The target is a putative TetR family transcriptional regulator from Thermosipho.

Target sequence: MTKKEKIIKYALKEFAEKGFLAASTNTISKASKVSKGAIFYHFKNKENLYIECFKKIQGEYEKEFLKFYSKNTHLDFFEFLIKWSYKKIEIAKEKPEYLQFFKTVESIPESLKEKIFKLNQEIYSKYIPYFSEKFEKLELKENMDRNFSFKITFEILEYFSKKYYYEFESNLEKIMEEIEKVINIIKFGILK

Starting minibinder sequence: MSRRDEYLNLQLAVAAVLRVAREDPNVTIEDLLYALEELFRRGPFRSEEEAYRIARRAIREYRR

In silico complex, binder last:
């Protein structure tokens, strides 16, 4: 494990536990056994370190998604969406600090929120082709615009995902139970 | 509100906004998300038709 990788590992834990503002480079230095000077050499500031933690987590989800996709090419759009949602819950159970880290995004400075938002847009653009490929095979209800239906599906899902993570906190099994119901309700709303 | 009532309310709210999407070619995603928020604030509903009327009214007011 490189010094850079070691710093990110312990920084992720510190940010997840304390949030961006309260997170301590002193604590990260001690836990990683890397000097504060080396930390600032590699990352320049706490904001960049946070961004690198965010990218690390998203990179791991992307790798898991590509493996998941290759094993599940036969599923239709909604089957695929449900099964991927279950896989994300599995990852959250195995690495609870990742979910905790994502919760800290609400409390970061506005300039950092703008950078994270832009990164999220870039990340989502990588997933779109895989989901769009399957969505194009669906037979939609009369008068349903296809592009709008694709986009609103994910917006509705994102809305309820945020709501349920807040409402049920860390009860991941309850959260997934409710998310699956939302996905099925969307399915009945748009499919012929 | 019971767990069953919560599920019915969710089902009616989502069905209502998707029905608006089918019927109104000018509706935006922001319109629908606003309507969802209003529906959750106003619930519970007795029917999809009730939720639909509330969703349409909420969108009309939001656009102003």
């Amino acid at each position: 494990m490189t010094k850079k990788e070691k710093i990110i590992k312990y920084a992720l834990k510190e940010f997840a536990e304390k949030g961006f503002l309260a997170a301590s480079t002193n604590t990260i230095s001690k836990a990683s056994k890397v000097s504060k000077g080396a930390i600032f050499y590699h990352f320049k500031n706490k904001e960049n370190l946070y961004i690198e933690c965010f990218k690390k987590i998203q990179g791991e989800y992307e790798k898991e998604f590509l493996k998941f996709y290759s094993k599940n090419t036969h599923l239709d759009f909604f089957e695929f969406l449900i099964k991927w949602s279950y896989k994300k819950i599995e990852i959250a159970k195995e690495k609870p600090e990742y979910l905790q880290f994502f919760k800290t995004v609400e409390s970061i400075p506005e300039s950092l929120k703008e950078k994270i938002f832009k990164l999220n847009q870039e990340i989502y653009s990588k997933y779109i082709p895989y989901f769009s490929e399957k969505f194009e095979k669906l037979e939609l209800k009369e008068n349903m615009d296809r592009n709008f239906s694709f986009k609103i599906t994910f917006e509705i899902l994102e809305y309820f995902s945020k709501k349920y993570y807040y409402e049920f906190e860390s009860n991941l099994e309850k959260i997934m139970e409710e998310i699956e119901k939302v996905i099925n309700i969307i399915k009945f709303g748009i499919l012929k | 509100m019971s767990r069953r009532d919560e599920y019915l309310n969710l089902q009616l709210a989502v069905a209502a906004v998707l029905r608006v999407a089918r019927e109104d070619p000018n509706v935006t995603i922001e319109d629908l998300l606003y309507a969802l928020e209003e529906l959750f604030r106003r619930g519970p509903f007795r029917s999809e038709e009730e939720a639909y009327r509330i969703a349409r009214r909420a969108i009309r007011e939001y656009r102003r």

All structures here, and all verdicts on whether a swap helps or hurts binding, are computed rather than measured.

The first step is V14I, in helix 1 of the binder, and this variant is predicted to be a stronger binder than the starting design. V14 rests against target F160 and I185; isoleucine keeps both and also reaches V182. One extra carbon probably fills this hydrophobic patch more completely. The variant becomes the template, meaning the best design so far, on which the next swap is made.

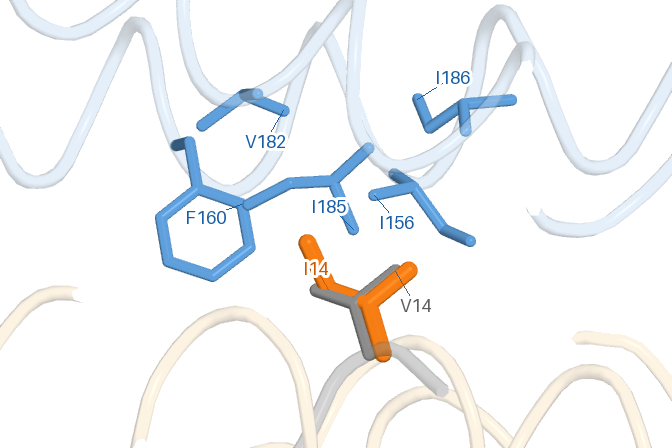
V14I, with the old side chain in gray, the new one in orange, and target residues including F160, V182 and I185 in blue. The close-ups each come from a single predicted structure, whose polar contacts are dashed; the description keeps to bonds found in a majority of the models.

The binder bearing L10F is expected to engage the target far less tightly than the template does. L10, a turn away from binder position 14, sits among target F160, V182 and I185. The variant cannot be placed reliably on the target, so its contacts are unknown, but a rigid ring may not fit where leucine does. L10 stays.

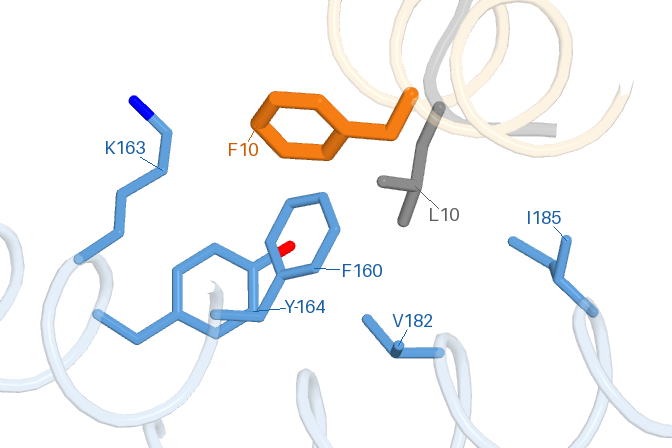
L10F beside target F160, K163, Y164, V182 and I185.

Versus the template, the L36V variant is probably the weaker binder. From helix 2, L36 leans on the rings of target Y159 and F160. No dependable bound arrangement emerges for valine, which is shorter and less comfortable in a helix; either property could account for the loss. The swap is dropped.

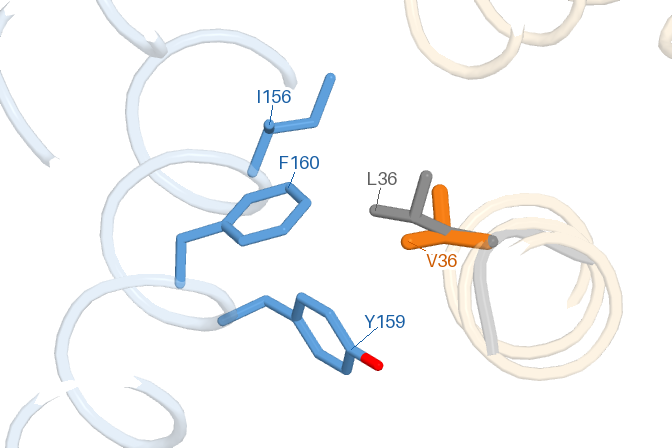
L36V laid onto the earlier design's pose, with target I156, Y159 and F160.

Consider I14W. Relative to the template, the modelled affinity of this binder is sharply lowered. I14 fits against target F160, V182 and I185, whereas with tryptophan the binder's placement is uncertain. Taken with the gain from valine to isoleucine, this suggests a site with room for a little more side chain but not for a double ring. The template keeps I14.

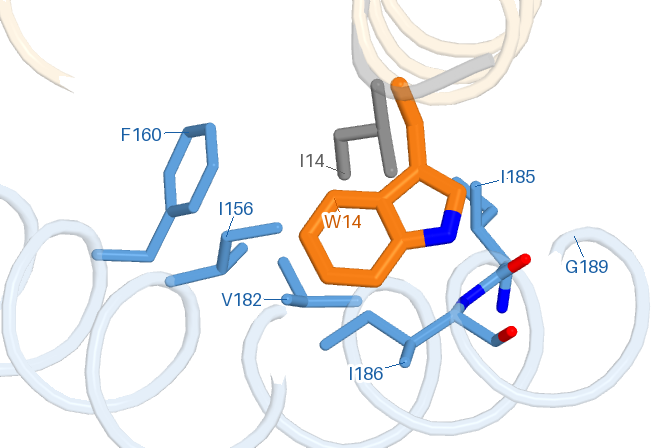
I14W laid onto the earlier design's pose, near target I156, F160, V182 and I185.

The L18I variant is predicted to be a weaker binder than the template. L18, further along helix 1, touches target G189 and I190. Isoleucine retains both and adds M144, while binder I14 picks up target I156. These contacts do not explain the decline, and the swap is not kept.

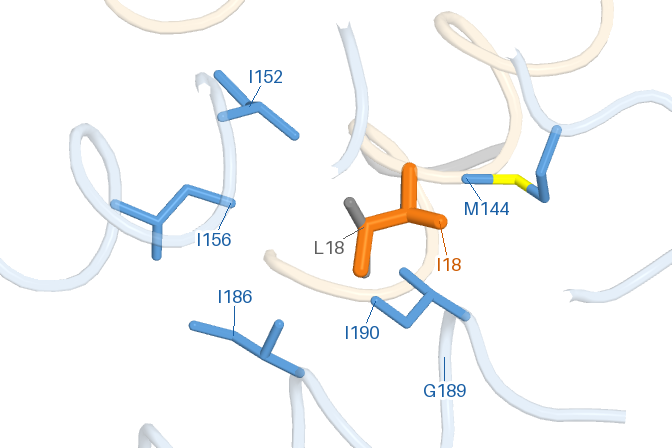
L18I with target M144, I156, G189 and I190.

The binder bearing L10Y is computed to engage the target much less tightly than the template does. As with phenylalanine, leucine's fit against target F160, V182 and I185 gives way to a complex too uncertain to interpret. Tyrosine presumably brings the same problem of shape, along with a hydroxyl that is costly to bury. The template is unchanged.

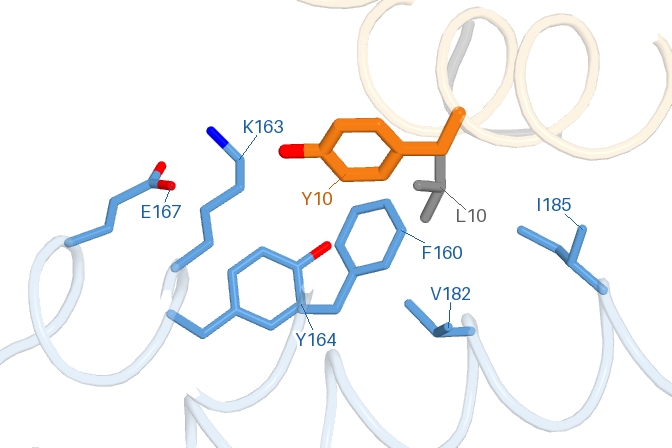
L10Y among target F160, Y164, V182 and I185.

The next step pairs L10M with I29Y. Versus the template, this variant is probably the weaker binder by a wide margin. It alters two hydrophobic contacts at once: L10 against target F160, V182 and I185, and I29, early in helix 2, against target F148, K151, I152 and E155. Neither new side chain can be located with confidence, and the blame cannot be divided between them. Both are discarded.

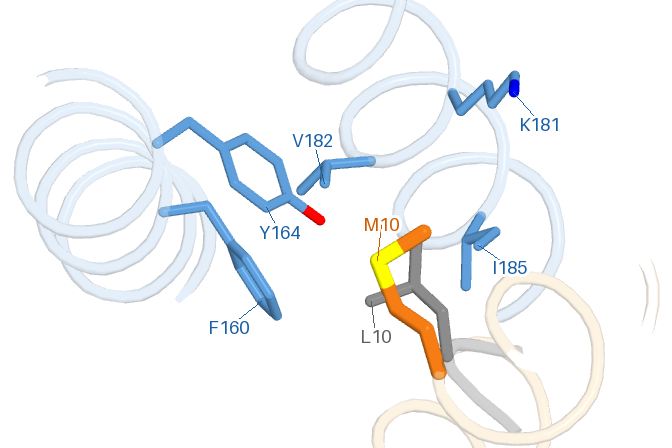
L10M with target F160, Y164, K181, V182 and I185.

Consider L10K. Relative to the template, predicted affinity is greatly lowered. Again there is no trustworthy structure to read, though a charged amine would be poorly accommodated among leucine's nonpolar partners, target F160, V182 and I185. Position 10 seems to need both the shape and the hydrophobicity of leucine, which is retained.

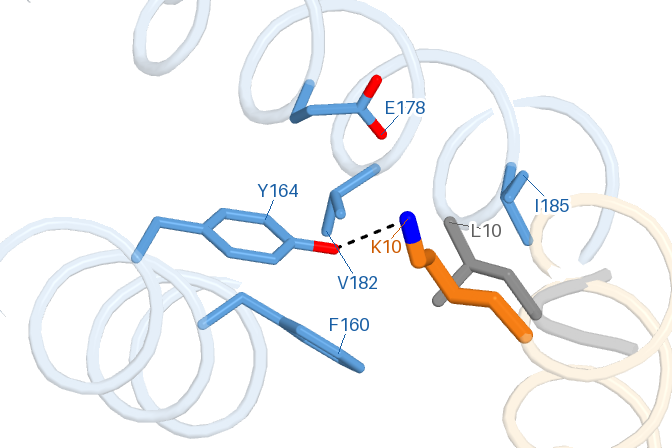
L10K near target F160, Y164, E178, V182 and I185.

The variant combining L18F and A21K, both late in helix 1, is predicted to be a stronger binder than the template. Where L18 meets target G189 and I190, F18 spreads across M144, F148, S149, I152 and I190, a largely nonpolar surface that plausibly suits a broad ring. Binder position 21 trades alanine's contact with target F148 for lysine's packing against D145.

The whole binder also shifts. Its R3 gains salt bridges to target E167 and E178, and its E6 meets target F160, while binder I14, R22 and V27 lose target F160, M144 and F148, respectively. This step alone cannot assign the gain to either swap. Both enter the template.

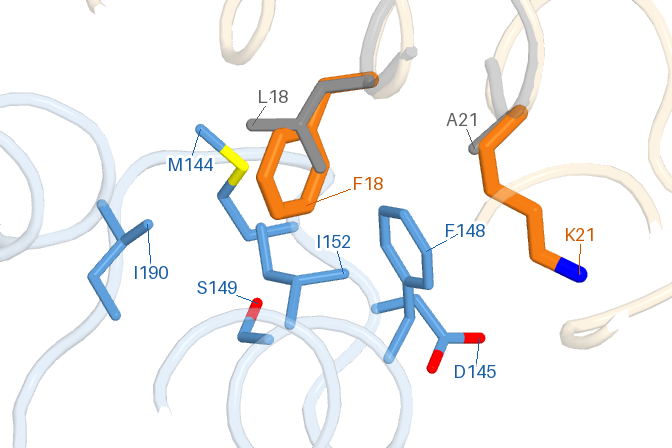
L18F and A21K, with the old binder laid onto the new pose, beside target M144, D145, F148, S149, I152 and I190.

The binder bearing R22A and L33F is expected to engage the target more tightly than the template does. R22, at the end of helix 1, lies against target N143, while alanine has no lasting partner. In helix 2, L33 touches only target E155, and phenylalanine extends that contact to K151 and I152. The ring's wider coverage is a plausible source of the gain, but neither swap is tested alone. Both are carried forward.

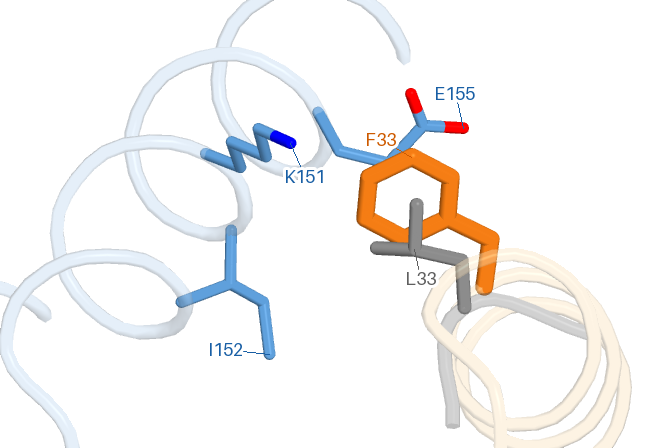
L33F with target K151, I152 and E155.

Versus the template, the variant with E6V and L36Y is probably much the weaker binder. E6, early in helix 1, lies against target F160 and Y164, forms a salt bridge with K163 and hydrogen bonds to Y164. Valine keeps only the F160 contact. Binder L36 now rests on target I156, and tyrosine, despite its size, merely grazes I156 and F160. A new hydrogen bond from binder Y7 to target Y164 evidently does not compensate. Lost polar pairing, looser packing or both may be responsible, and neither swap is kept.

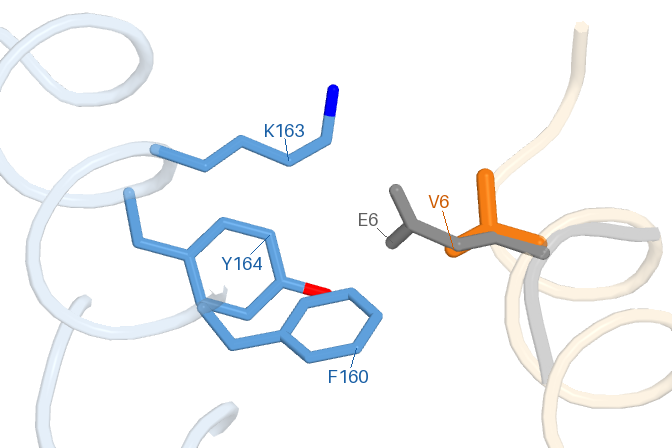
E6V beside target F160, K163 and Y164.

Consider F18L, which restores the original residue. Relative to the template, the computed affinity is lowered. Leucine holds on to target M144 and I152 but gives up F148, S149 and I190. Because binder K21 is still present, this step isolates position 18 and indicates that the ring itself contributes, probably by covering more of the patch. F18 remains.

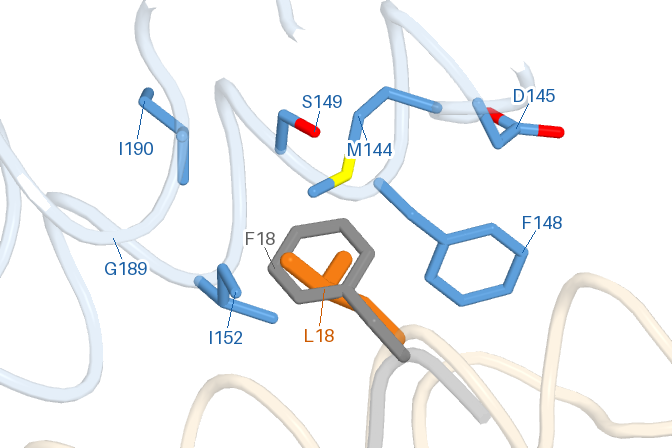
F18L with target M144, F148, S149, I152 and I190.

The variant carrying K21P and F40Y is predicted to be a far weaker binder than the template. K21 contacts target D145 and F148, whereas proline has no consistent partner. F40, in helix 2, sits against target I156, Y159 and F160, but the variant docks differently and Y40 ends up by F148 and K151. Proline may disrupt helix 1, or the added hydroxyl may be unwelcome at the original site; the two effects cannot be separated. The template stands.

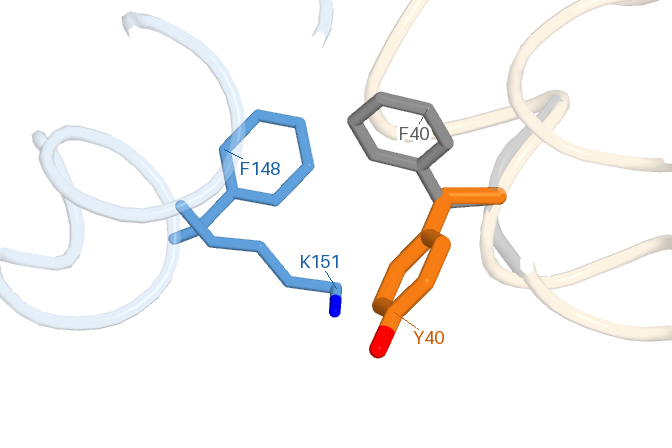
F40Y, with the old binder laid onto the new pose, near target F148 and K151.

The binder bearing R3L and E6D is modelled as engaging the target far less tightly than the template does. R3, although close to the positive target K163, forms salt bridges with E167 and E178. Leucine replaces these with packing against Y164, F168 and E178. Binder D6 preserves the salt bridge to target K163, the hydrogen bond to Y164 and the F160 contact, but no longer packs against Y164. Losing the arginine's charge pairs is a likely cause, though the shorter acid may also matter. Both swaps are left behind.

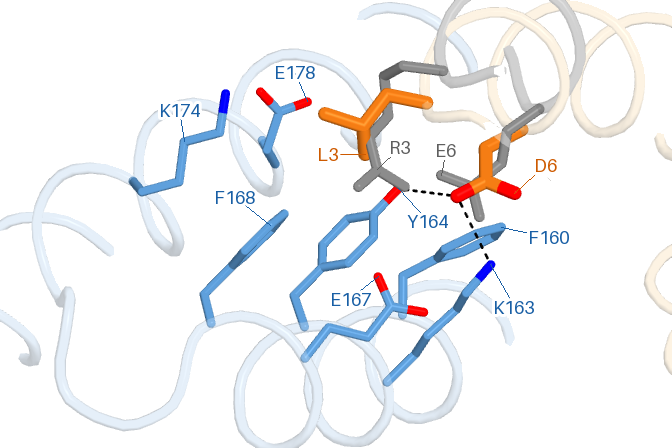
R3L and E6D with target F160, K163, Y164, E167, F168 and E178.

Versus the template, the variant with F18L and F40S is probably a much weaker binder. L18 retains only target M144 from the ring's patch. S40 makes no stable contact where F40 covers target I156, Y159 and F160, and binder L36 also loses target I156. The drop is larger than for F18L alone, which suggests that the bulky hydrophobic side chain at position 40 matters in its own right. Both phenylalanines stay.

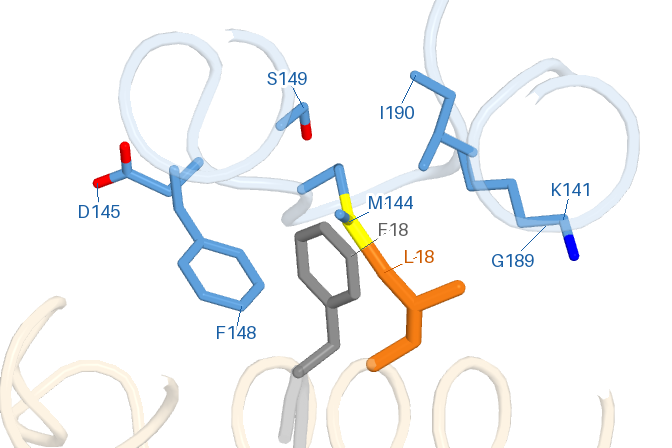
F18L near target M144, F148, S149 and I190.

Consider I29T. Relative to the template, the predicted affinity of this binder is raised. I29 touches target F148 and K151, and threonine touches only F148, so the contacts offer no clear reason for the gain. A smaller, more polar residue may simply suit a position that is no longer extensively packed. T29 joins the template.

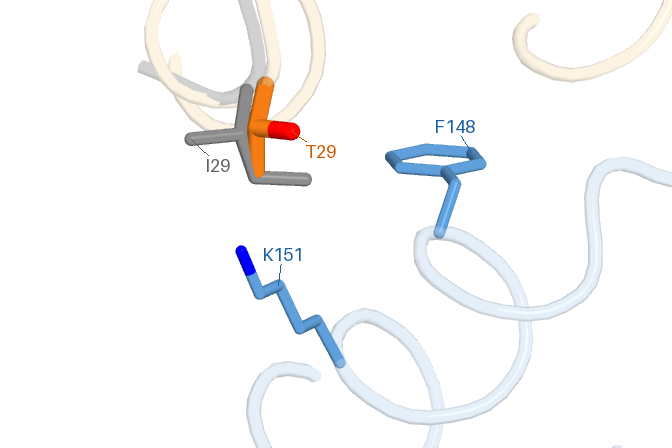
I29T beside target F148 and K151.

The F18S variant is expected to be a weaker binder than the template. Serine reaches target M144 but leaves F148, S149, I152 and I190. Elsewhere, binder T29 and F33 lose target F148, although binder K21 gains it and I14 meets target G189. As with leucine, a smaller side chain seems unable to stand in for the ring, and the swap is not adopted.

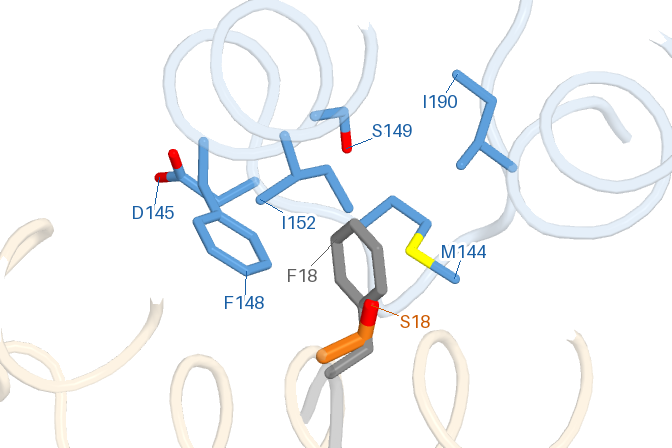
F18S with target M144, F148, S149, I152 and I190.

The best design overall carries V14I, L18F, A21K, R22A, I29T and L33F. It is predicted to bind far better than the starting design, and its interface is modelled with confidence.

Final sequence: MSRRDEYLNLQLAIAAVFRVKAEDPNVTTEDLFYALEELFRRGPFRSEEEAYRIARRAIREYRR

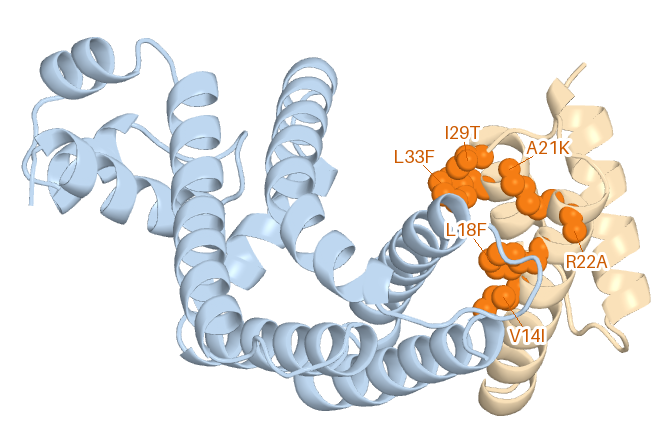
The whole final complex, with the target in pale blue, the binder in pale orange and the side chains that differ from the start as orange spheres.

The predictions favor a binder whose helices cover a long hydrophobic stretch of this target with side chains of well-matched size. Binder positions 10 and 14 do best with medium aliphatic residues: leucine against target I156, F160, V182 and I185, and isoleucine against target I156 and I186. Position 18 prefers phenylalanine, spanning target M144, F148, S149, I152 and I190. On helix 2, the favored set is T29 by target F148, F33 over F148, K151, I152 and E155, L36 on I152 and I156, and F40 on Y159 and F160. Charged residues complete one end of the interface, with binder R3 paired to target E167 and E178, and binder E6 to target K163 and Y164. The support for positions 3, 6, 33 and 40 comes only from combined swaps, so it is less direct.

The predictions argue against aromatic residues or lysine at binder position 10, tryptophan at 14, smaller residues at 18 and valine at 36. More tentatively, they discourage removing the charges at 3 and 6, putting proline at 21 or shrinking the ring at 40 to serine.